# Fitting a minibinder to a mixed surface on a Thermoflexus ATPase

This site asks a binder to handle two kinds of chemistry at once. Nonpolar side chains lie exposed across several strands and their neighbouring loops, with glutamates, an aspartate and arginines close beside them. Covering the former is favourable, but taking water from the latter is costly unless they find a partner.

The target is a T2SS/T4P/T4SS family ATPase from Thermoflexus sp.: MSPQELPLPPEHYARLRAWVIQQLRKGSEPPPMGMTPENWRWVRDRTSQLLASARVSLPPETLERLVDEVGDEVVGYGPIGPLVRDPSITEIMVNGPHQVYVERGGKIVEVDVRFRDEHHVMEVIERILRPLGRKVDRAWPIADARLPDGSRVNVIIPPCALNGPTVTIRKFP

The starting design is a 66-residue minibinder: DYEEFMEILMELSEKFSKKPPNEENKKKQIKINRLINDFSGMFEENGKFVFSKELIEKLKKLLKEI

Computed backbone of the complex, before any changes:
Amino acid sequence: MSPQELPLPPEHYARLRAWVIQQLRKGSEPPPMGMTPENWRWVRDRTSQLLASARVSLPPETLERLVDEVGDEVVGYGPIGPLVRDPSITEIMVNGPHQVYVERGGKIVEVDVRFRDEHHVMEVIERILRPLGRKVDRAWPIADARLPDGSRVNVIIPPCALNGPTVTIRKFP
Amino acid sequence: DYEEFMEILMELSEKFSKKPPNEENKKKQIKINRLINDFSGMFEENGKFVFSKELIEKLKKLLKEI
Repeated sequence: MSPQELPLPPEHYARLRAWVIQQLRKGSEPPPMGMTPENWRWVRDRTSQLLASARVSLPPETLERLVDEVGDEVVGYGPIGPLVRDPSITEIMVNGPHQVYVERGGKIVEVDVRFRDEHHVMEVIERILRPLGRKVDRAWPIADARLPDGSRVNVIIPPCALNGPTVTIRKFP
Repeated sequence: DYEEFMEILMELSEKFSKKPPNEENKKKQIKINRLINDFSGMFEENGKFVFSKELIEKLKKLLKEI
């Protein structure tokens, strides 16, 4: 299970990533809630500790990619993490797990970004809303909020949403 | 209010569920979600009545067009 041969073939990298995510989620210390610089630092520190304990050495760019991807899944925006970080994107529109659109250069375009399923979208929704004191459920399926950086978020889930849970993020310029 | 807003959104959702899943109808849904988000973040405490009133009227007009 542990990584043995570096640099890693793609399937070995994927197994390493899955192992790190599992260790962070099932460790004695639960991942911190919320998308904060402190929580990203937590991910980086714990990932580095896990790699050191497993005697894994990665090129710096591979480690950076791993930390980004692990962080996206454990404390971040999941599959839309790269879109949030992309400065050319001004709005992100998740319309159920399999329809993701962005605004780039004033145009709305669909992108090839997918969540695993509705539960995966709900995990990201909860990570966004809980630190802001908001939640959604079937009785209260709509929430809006402002992220610490000024970005605006709107969440609508079933029964008010047609295609599964929706998230719209208008990034603060 | 929140309840009225929910009912409008459920009615929109039901109308869209009966439409063909083509690109035109997908884009209409996205534009509605963007409209709702344009009003989000204006209410930090108990301002949702003002937010809901203007938004509700815009959504009611959209319901008539669909």

All structures and binding outcomes here are computational estimates, and none has been measured. Each design modifies the parent sequence, meaning the best one so far. Substitutions are always in the binder, and residues numbered above 66 belong to the target.

## S13->P

In this binder, S13->P is predicted to reduce binding. S13, in helix 1, rests against the target's L162 and hydrogen bonds to its backbone. The proline variant cannot be placed reliably, probably because proline both removes the hydroxyl and strains the helix.

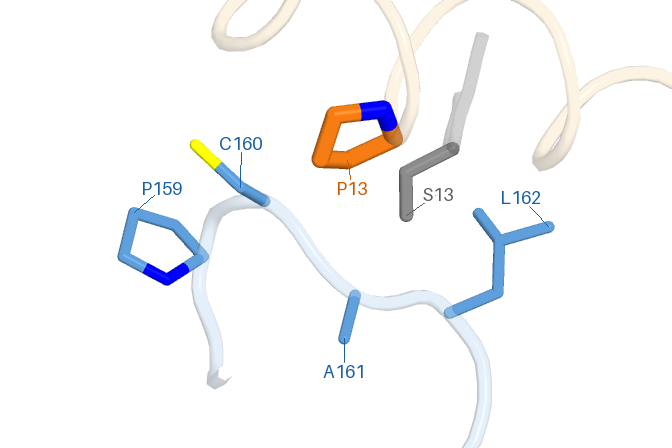
S13->P near target P159, C160, A161 and L162, with the old side chain gray, the new one orange and target residues blue. Here and below, any dashes link polar atoms that lie close in one sampled model; the text counts only contacts that most of the models share.

## I36->F

With I36->F, the binder is expected to grip the target about as well as before. In helix 2, the ring keeps isoleucine's contact with target I156 and reaches N154. Binder Y2 loses its hydrogen bond to I142 and L9 leaves I156, so gains and losses may cancel.

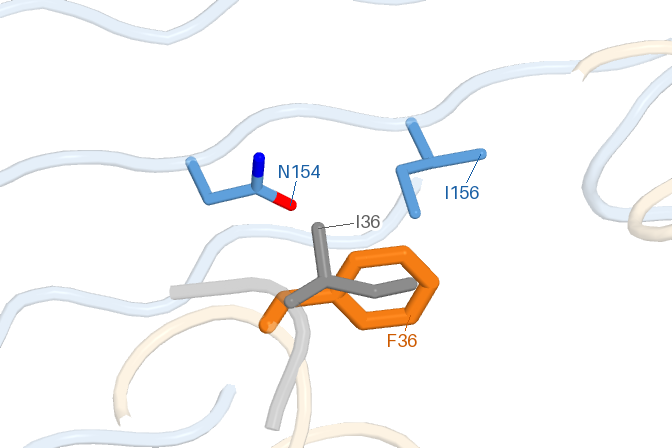
I36->F beside target N154 and I156.

## D38->N

With D38->N, the design likely ranks alongside the parent sequence. The salt bridge from helix 2 to target R170 becomes a hydrogen bond, suggesting that a neutral polar partner is enough here.

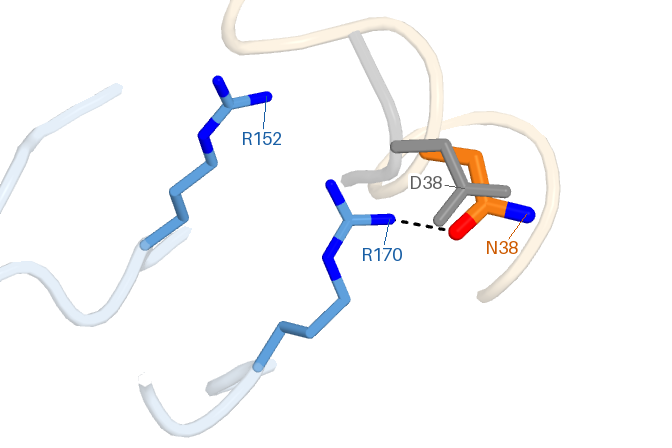
D38->N with target R152 and R170.

## Y2->F + R34->N

Against the parent sequence, Y2->F + R34->N loses heavily on predicted affinity. Y2 lies against target W140, P141 and I142, while R34 forms salt bridges with E91 and E103. The variant has no dependable pose. Losing either the tyrosine hydroxyl or the arginine's charge and reach could be responsible.

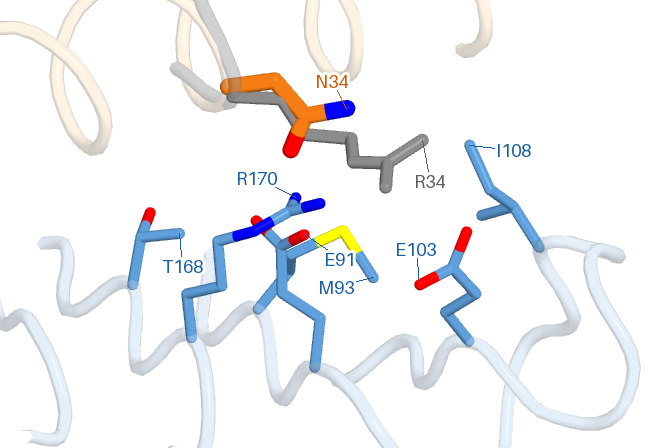
R34->N, laid onto the earlier design's pose, near target E91, M93, E103 and I108.

## L9->Q

All told, the L9->Q variant is computed to bind more weakly. L9 sits in helix 1 against target I142, I156 and C160. No trustworthy pose emerges for glutamine, but its amide is probably a poor match for that nonpolar patch.

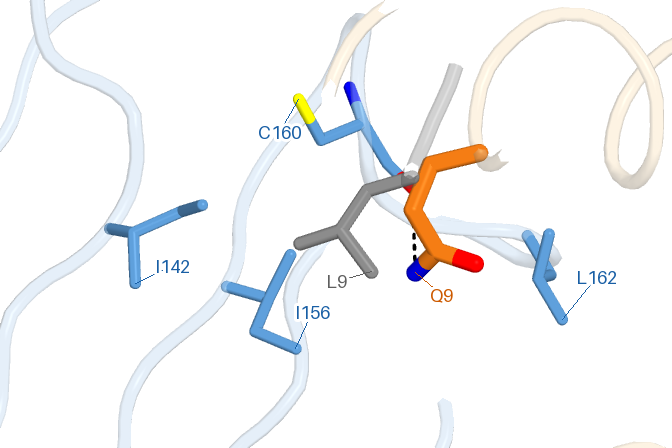
L9->Q among target I142, I156, C160 and L162.

## S40->D

S40->D leaves predicted binding essentially unchanged. This loop residue trades contact with target D144 for salt bridges to R146 and R152, which may only just repay the cost of desolvating the charges.

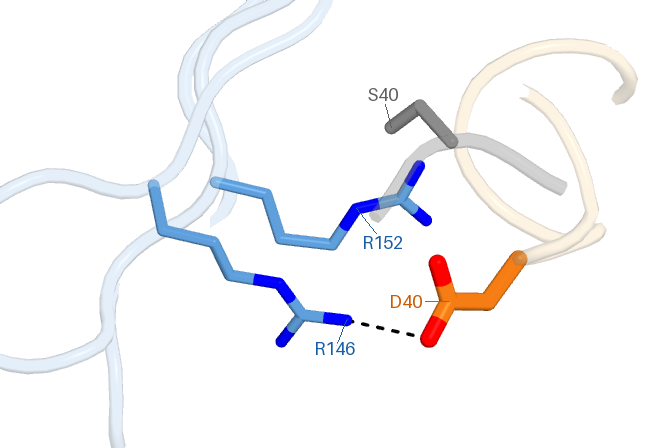
S40->D with target R146 and R152, the old binder laid onto the new pose.

## L9->V

With L9->V, the binder's modelled grip is worse, and its placement is uncertain. Valine is still nonpolar, but it is shorter and less at home in a helix. The patch formed by target I142, I156 and C160 seems to need leucine's shape as well as its greasiness.

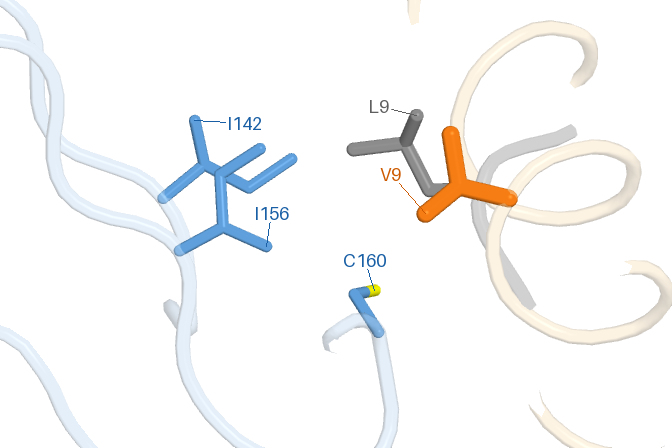
L9->V facing target I142, I156 and C160.

## N33->M

With N33->M, the design likely ranks above the parent sequence as a binder. N33, in helix 2, only grazes the target's strands, whereas methionine settles against M93 and N95. The longer, flexible side chain plausibly fills that space better, although binder I30 gives up those same contacts. N33->M is carried forward.

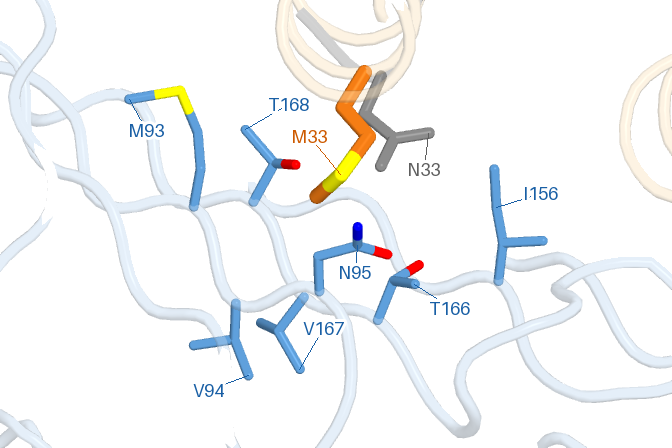
N33->M over target M93, N95, I156, T166 and T168.

## I30->S

Against the new parent sequence, I30->S loses by a wide margin on computed affinity. Serine hydrogen bonds to target N95 but abandons isoleucine's packing against Y101, and binder M33 and R34 both lose M93. I30 may help seat this whole stretch of helix 2.

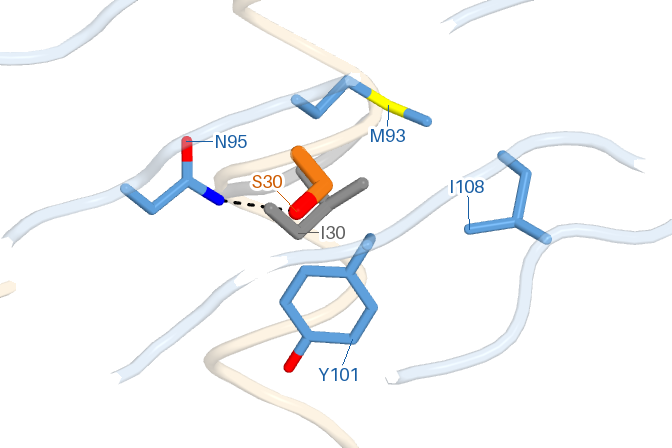
I30->S near target M93, N95, Y101 and I108.

## S40->T

Overall, the S40->T variant is predicted to bind no differently. Serine's hydrogen bonds to target D144 and R152 give way to packing against R152, and binder F43 picks up D144, apparently an even exchange.

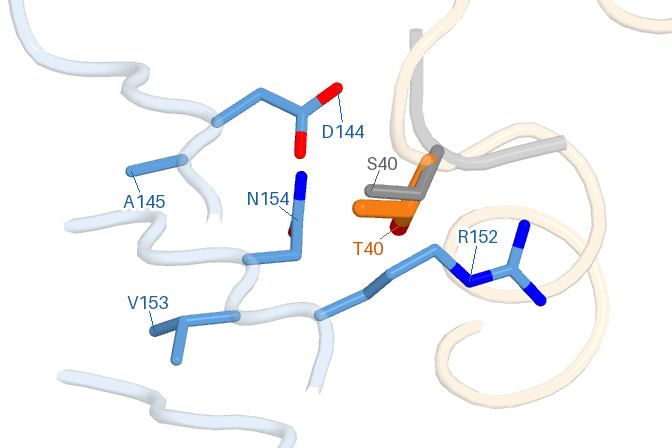
S40->T beside target D144, R152 and N154.

## M6->V + M42->R

In this binder, M6->V + M42->R has little effect on modelled binding. In helix 1, valine keeps target C160 but no longer reaches P141 or I142. Loop position 42 only brushes D144 with either side chain, so the added charge finds no salt bridge.

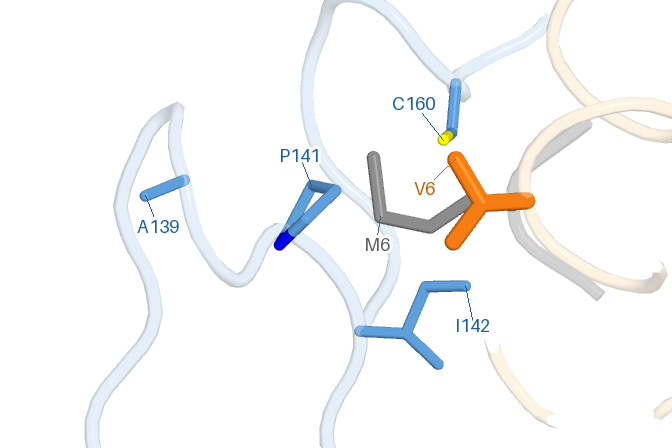
M6->V with target A139, P141, I142 and C160.

## I30->Y + D38->Y

With I30->Y + D38->Y, the binder is expected to grip far worse. Y30 contacts target M93, Y101 and I108, but Y38 forfeits the salt bridge to R170. The pose shifts, and binder Y2 loses W140 and P141. The added bulk may be hard to accommodate, though neither ring can be blamed alone.

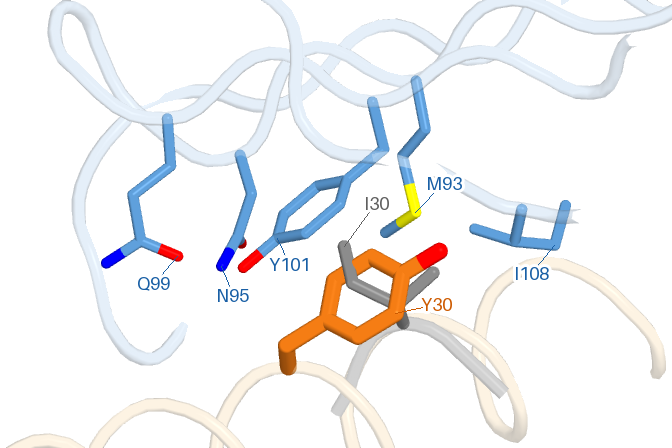
I30->Y among target M93, N95, Q99, Y101 and I108.

## F16->P + N37->Q

With F16->P + N37->Q, the design likely ranks far below the parent sequence. Position 16 loses its slight touch on target L162. Position 37 exchanges T168 for contact with R170 and a hydrogen bond to the R152 backbone. Binder Y2 also lets go of P141 and I142, which would fit proline distorting helix 1, although the two effects are not separated.

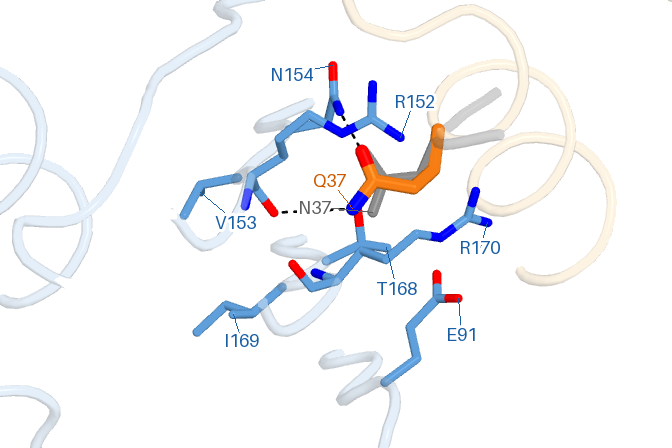
N37->Q near target R152, N154, T168 and R170.

## M6->V + S13->F

Against the parent sequence, M6->V + S13->F loses on predicted affinity. F13 spreads over target C160, A161 and L162 at the cost of serine's hydrogen bond to the C160 backbone, and V6 again keeps only C160. Since M6->V is tolerated alongside M42->R, suspicion falls on replacing the small polar serine.

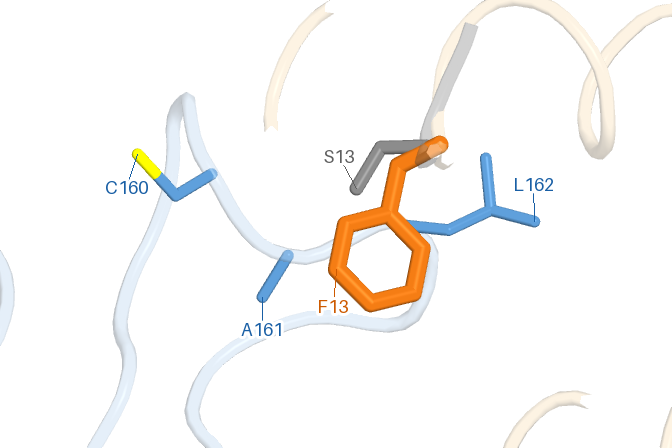
S13->F against target C160, A161 and L162.

## K26->M + F49->L

Taken together, K26->M + F49->L gives weaker computed binding. M26, in helix 2, touches target Q99 as lysine does, and strand position 49 goes from no lasting contact to a glancing one with I142. The contacts do not explain the loss.

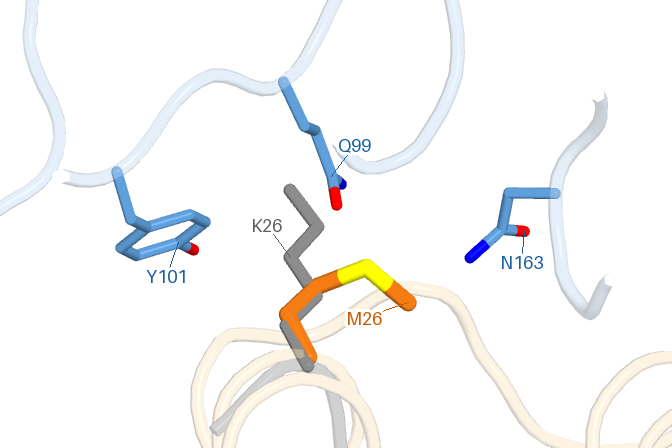
K26->M with target Q99, Y101 and N163.

## M42->I

M42->I does not appreciably alter predicted binding. Both side chains merely skim target D144, consistent with a peripheral position.

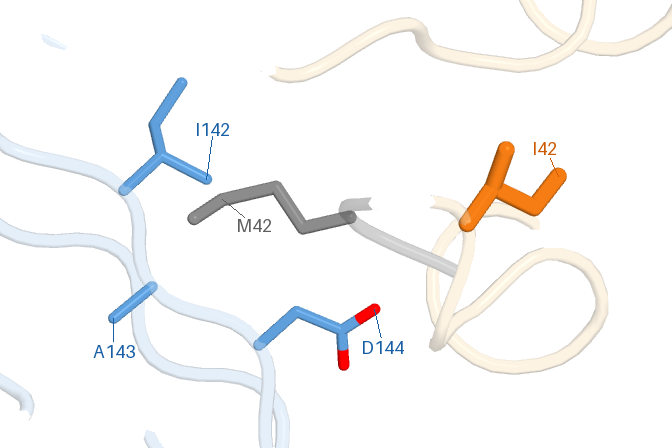
M42->I near target I142, A143 and D144.

## Y2->F + L9->F

With Y2->F + L9->F, the modelled grip weakens. F2 retains target P141 but loses W140 and I142, including the hydrogen bond. F9 leaves I142 and I156 for L162, and binder M10 comes off P159 and C160. Either substitution could be loosening helix 1.

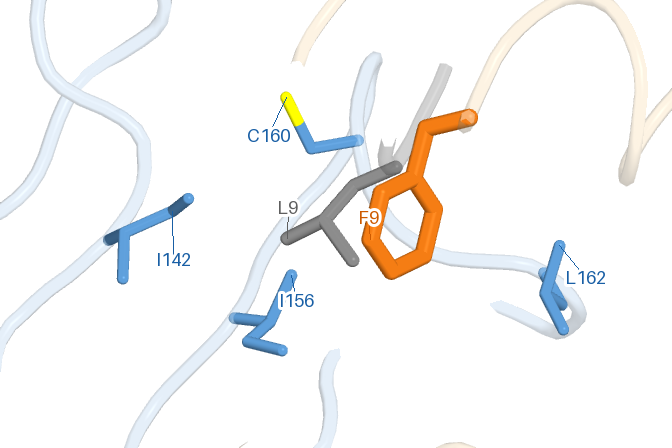
L9->F among target I142, I156, C160 and L162.

## L9->W

With L9->W, the design likely ranks below the parent sequence. Tryptophan adds target L162 and a hydrogen bond to the C160 backbone, but it loses I142, and binder Y2 parts from P141 and I142. With polar, smaller and larger replacements all faring worse, leucine appears to be a close fit.

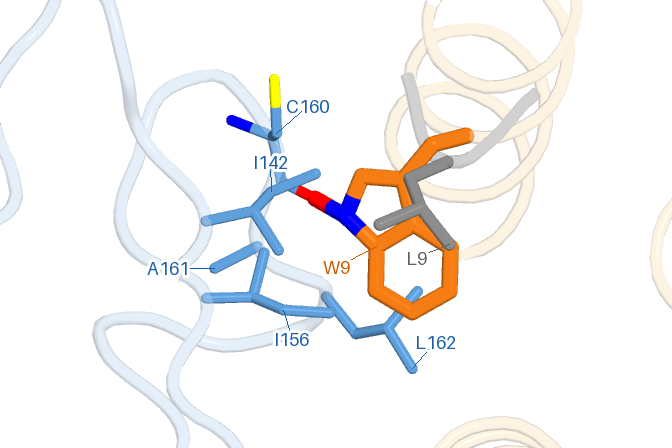
L9->W with target I142, I156, C160, A161 and L162.

## N37->M + S40->E

Against the parent sequence, N37->M + S40->E wins by a large margin on predicted affinity. Where asparagine rests only on target T168, methionine lies across R152, N154, T168 and R170, and its backbone hydrogen bonds to both arginines. E40 gives up serine's hydrogen bonds and scarcely reaches R152. Methionine suits the aliphatic parts of these polar side chains and looks the likelier contributor, but neither substitution is tested alone. Both are kept.

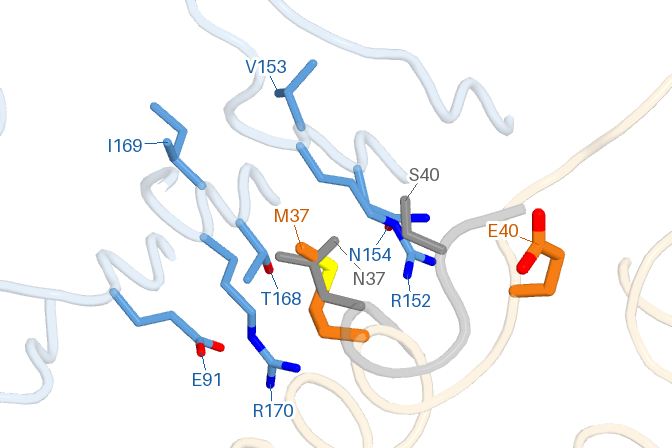
N37->M + S40->E with target R152, N154, T168 and R170.

## What the target asks of a binder

The best design overall carries N33->M + N37->M + S40->E and is predicted to bind far better than the start, with a confidently modelled interface: DYEEFMEILMELSEKFSKKPPNEENKKKQIKIMRLIMDFEGMFEENGKFVFSKELIEKLKKLLKEI

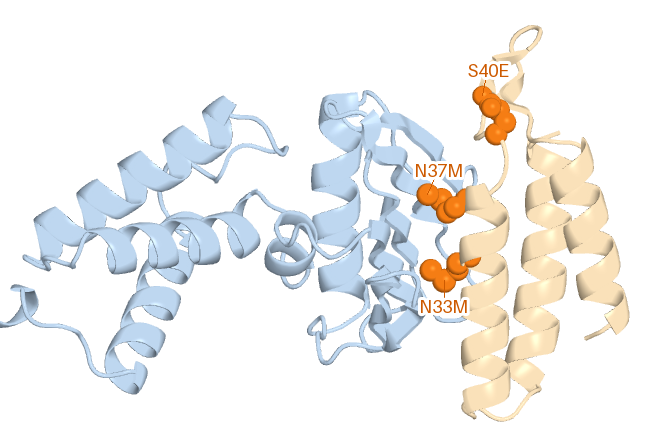
The final complex, with the target pale blue, the binder pale orange and the side chains that differ from the start as orange spheres.

Along helix 1, the predictions favor leucine at position 9 against target I142, I156 and C160, and a small hydrogen bonding residue at 13 beside the loop from C160 to L162. Tyrosine at 2 looks worth keeping, though it is only changed in paired substitutions.

Along helix 2, they favor isoleucine at 30 against target Y101, and flexible nonpolar methionines over the strands at 33 and, in the company of E40, at 37. Polar partners appear to suit the flanking charges: arginine at 34 for target E91 and E103, again on paired evidence, and aspartate or asparagine at 38 for R170.

Binder positions 6, 36, 40 and 42 tolerate the changes tried. The predictions argue against prolines in helix 1, polar replacements at 9 or 30, and aromatic bulk at 9, and less certainly at 13, 30 or 38. An extra hydrogen bond or salt bridge is no assurance of better predicted binding here, especially when it costs existing packing.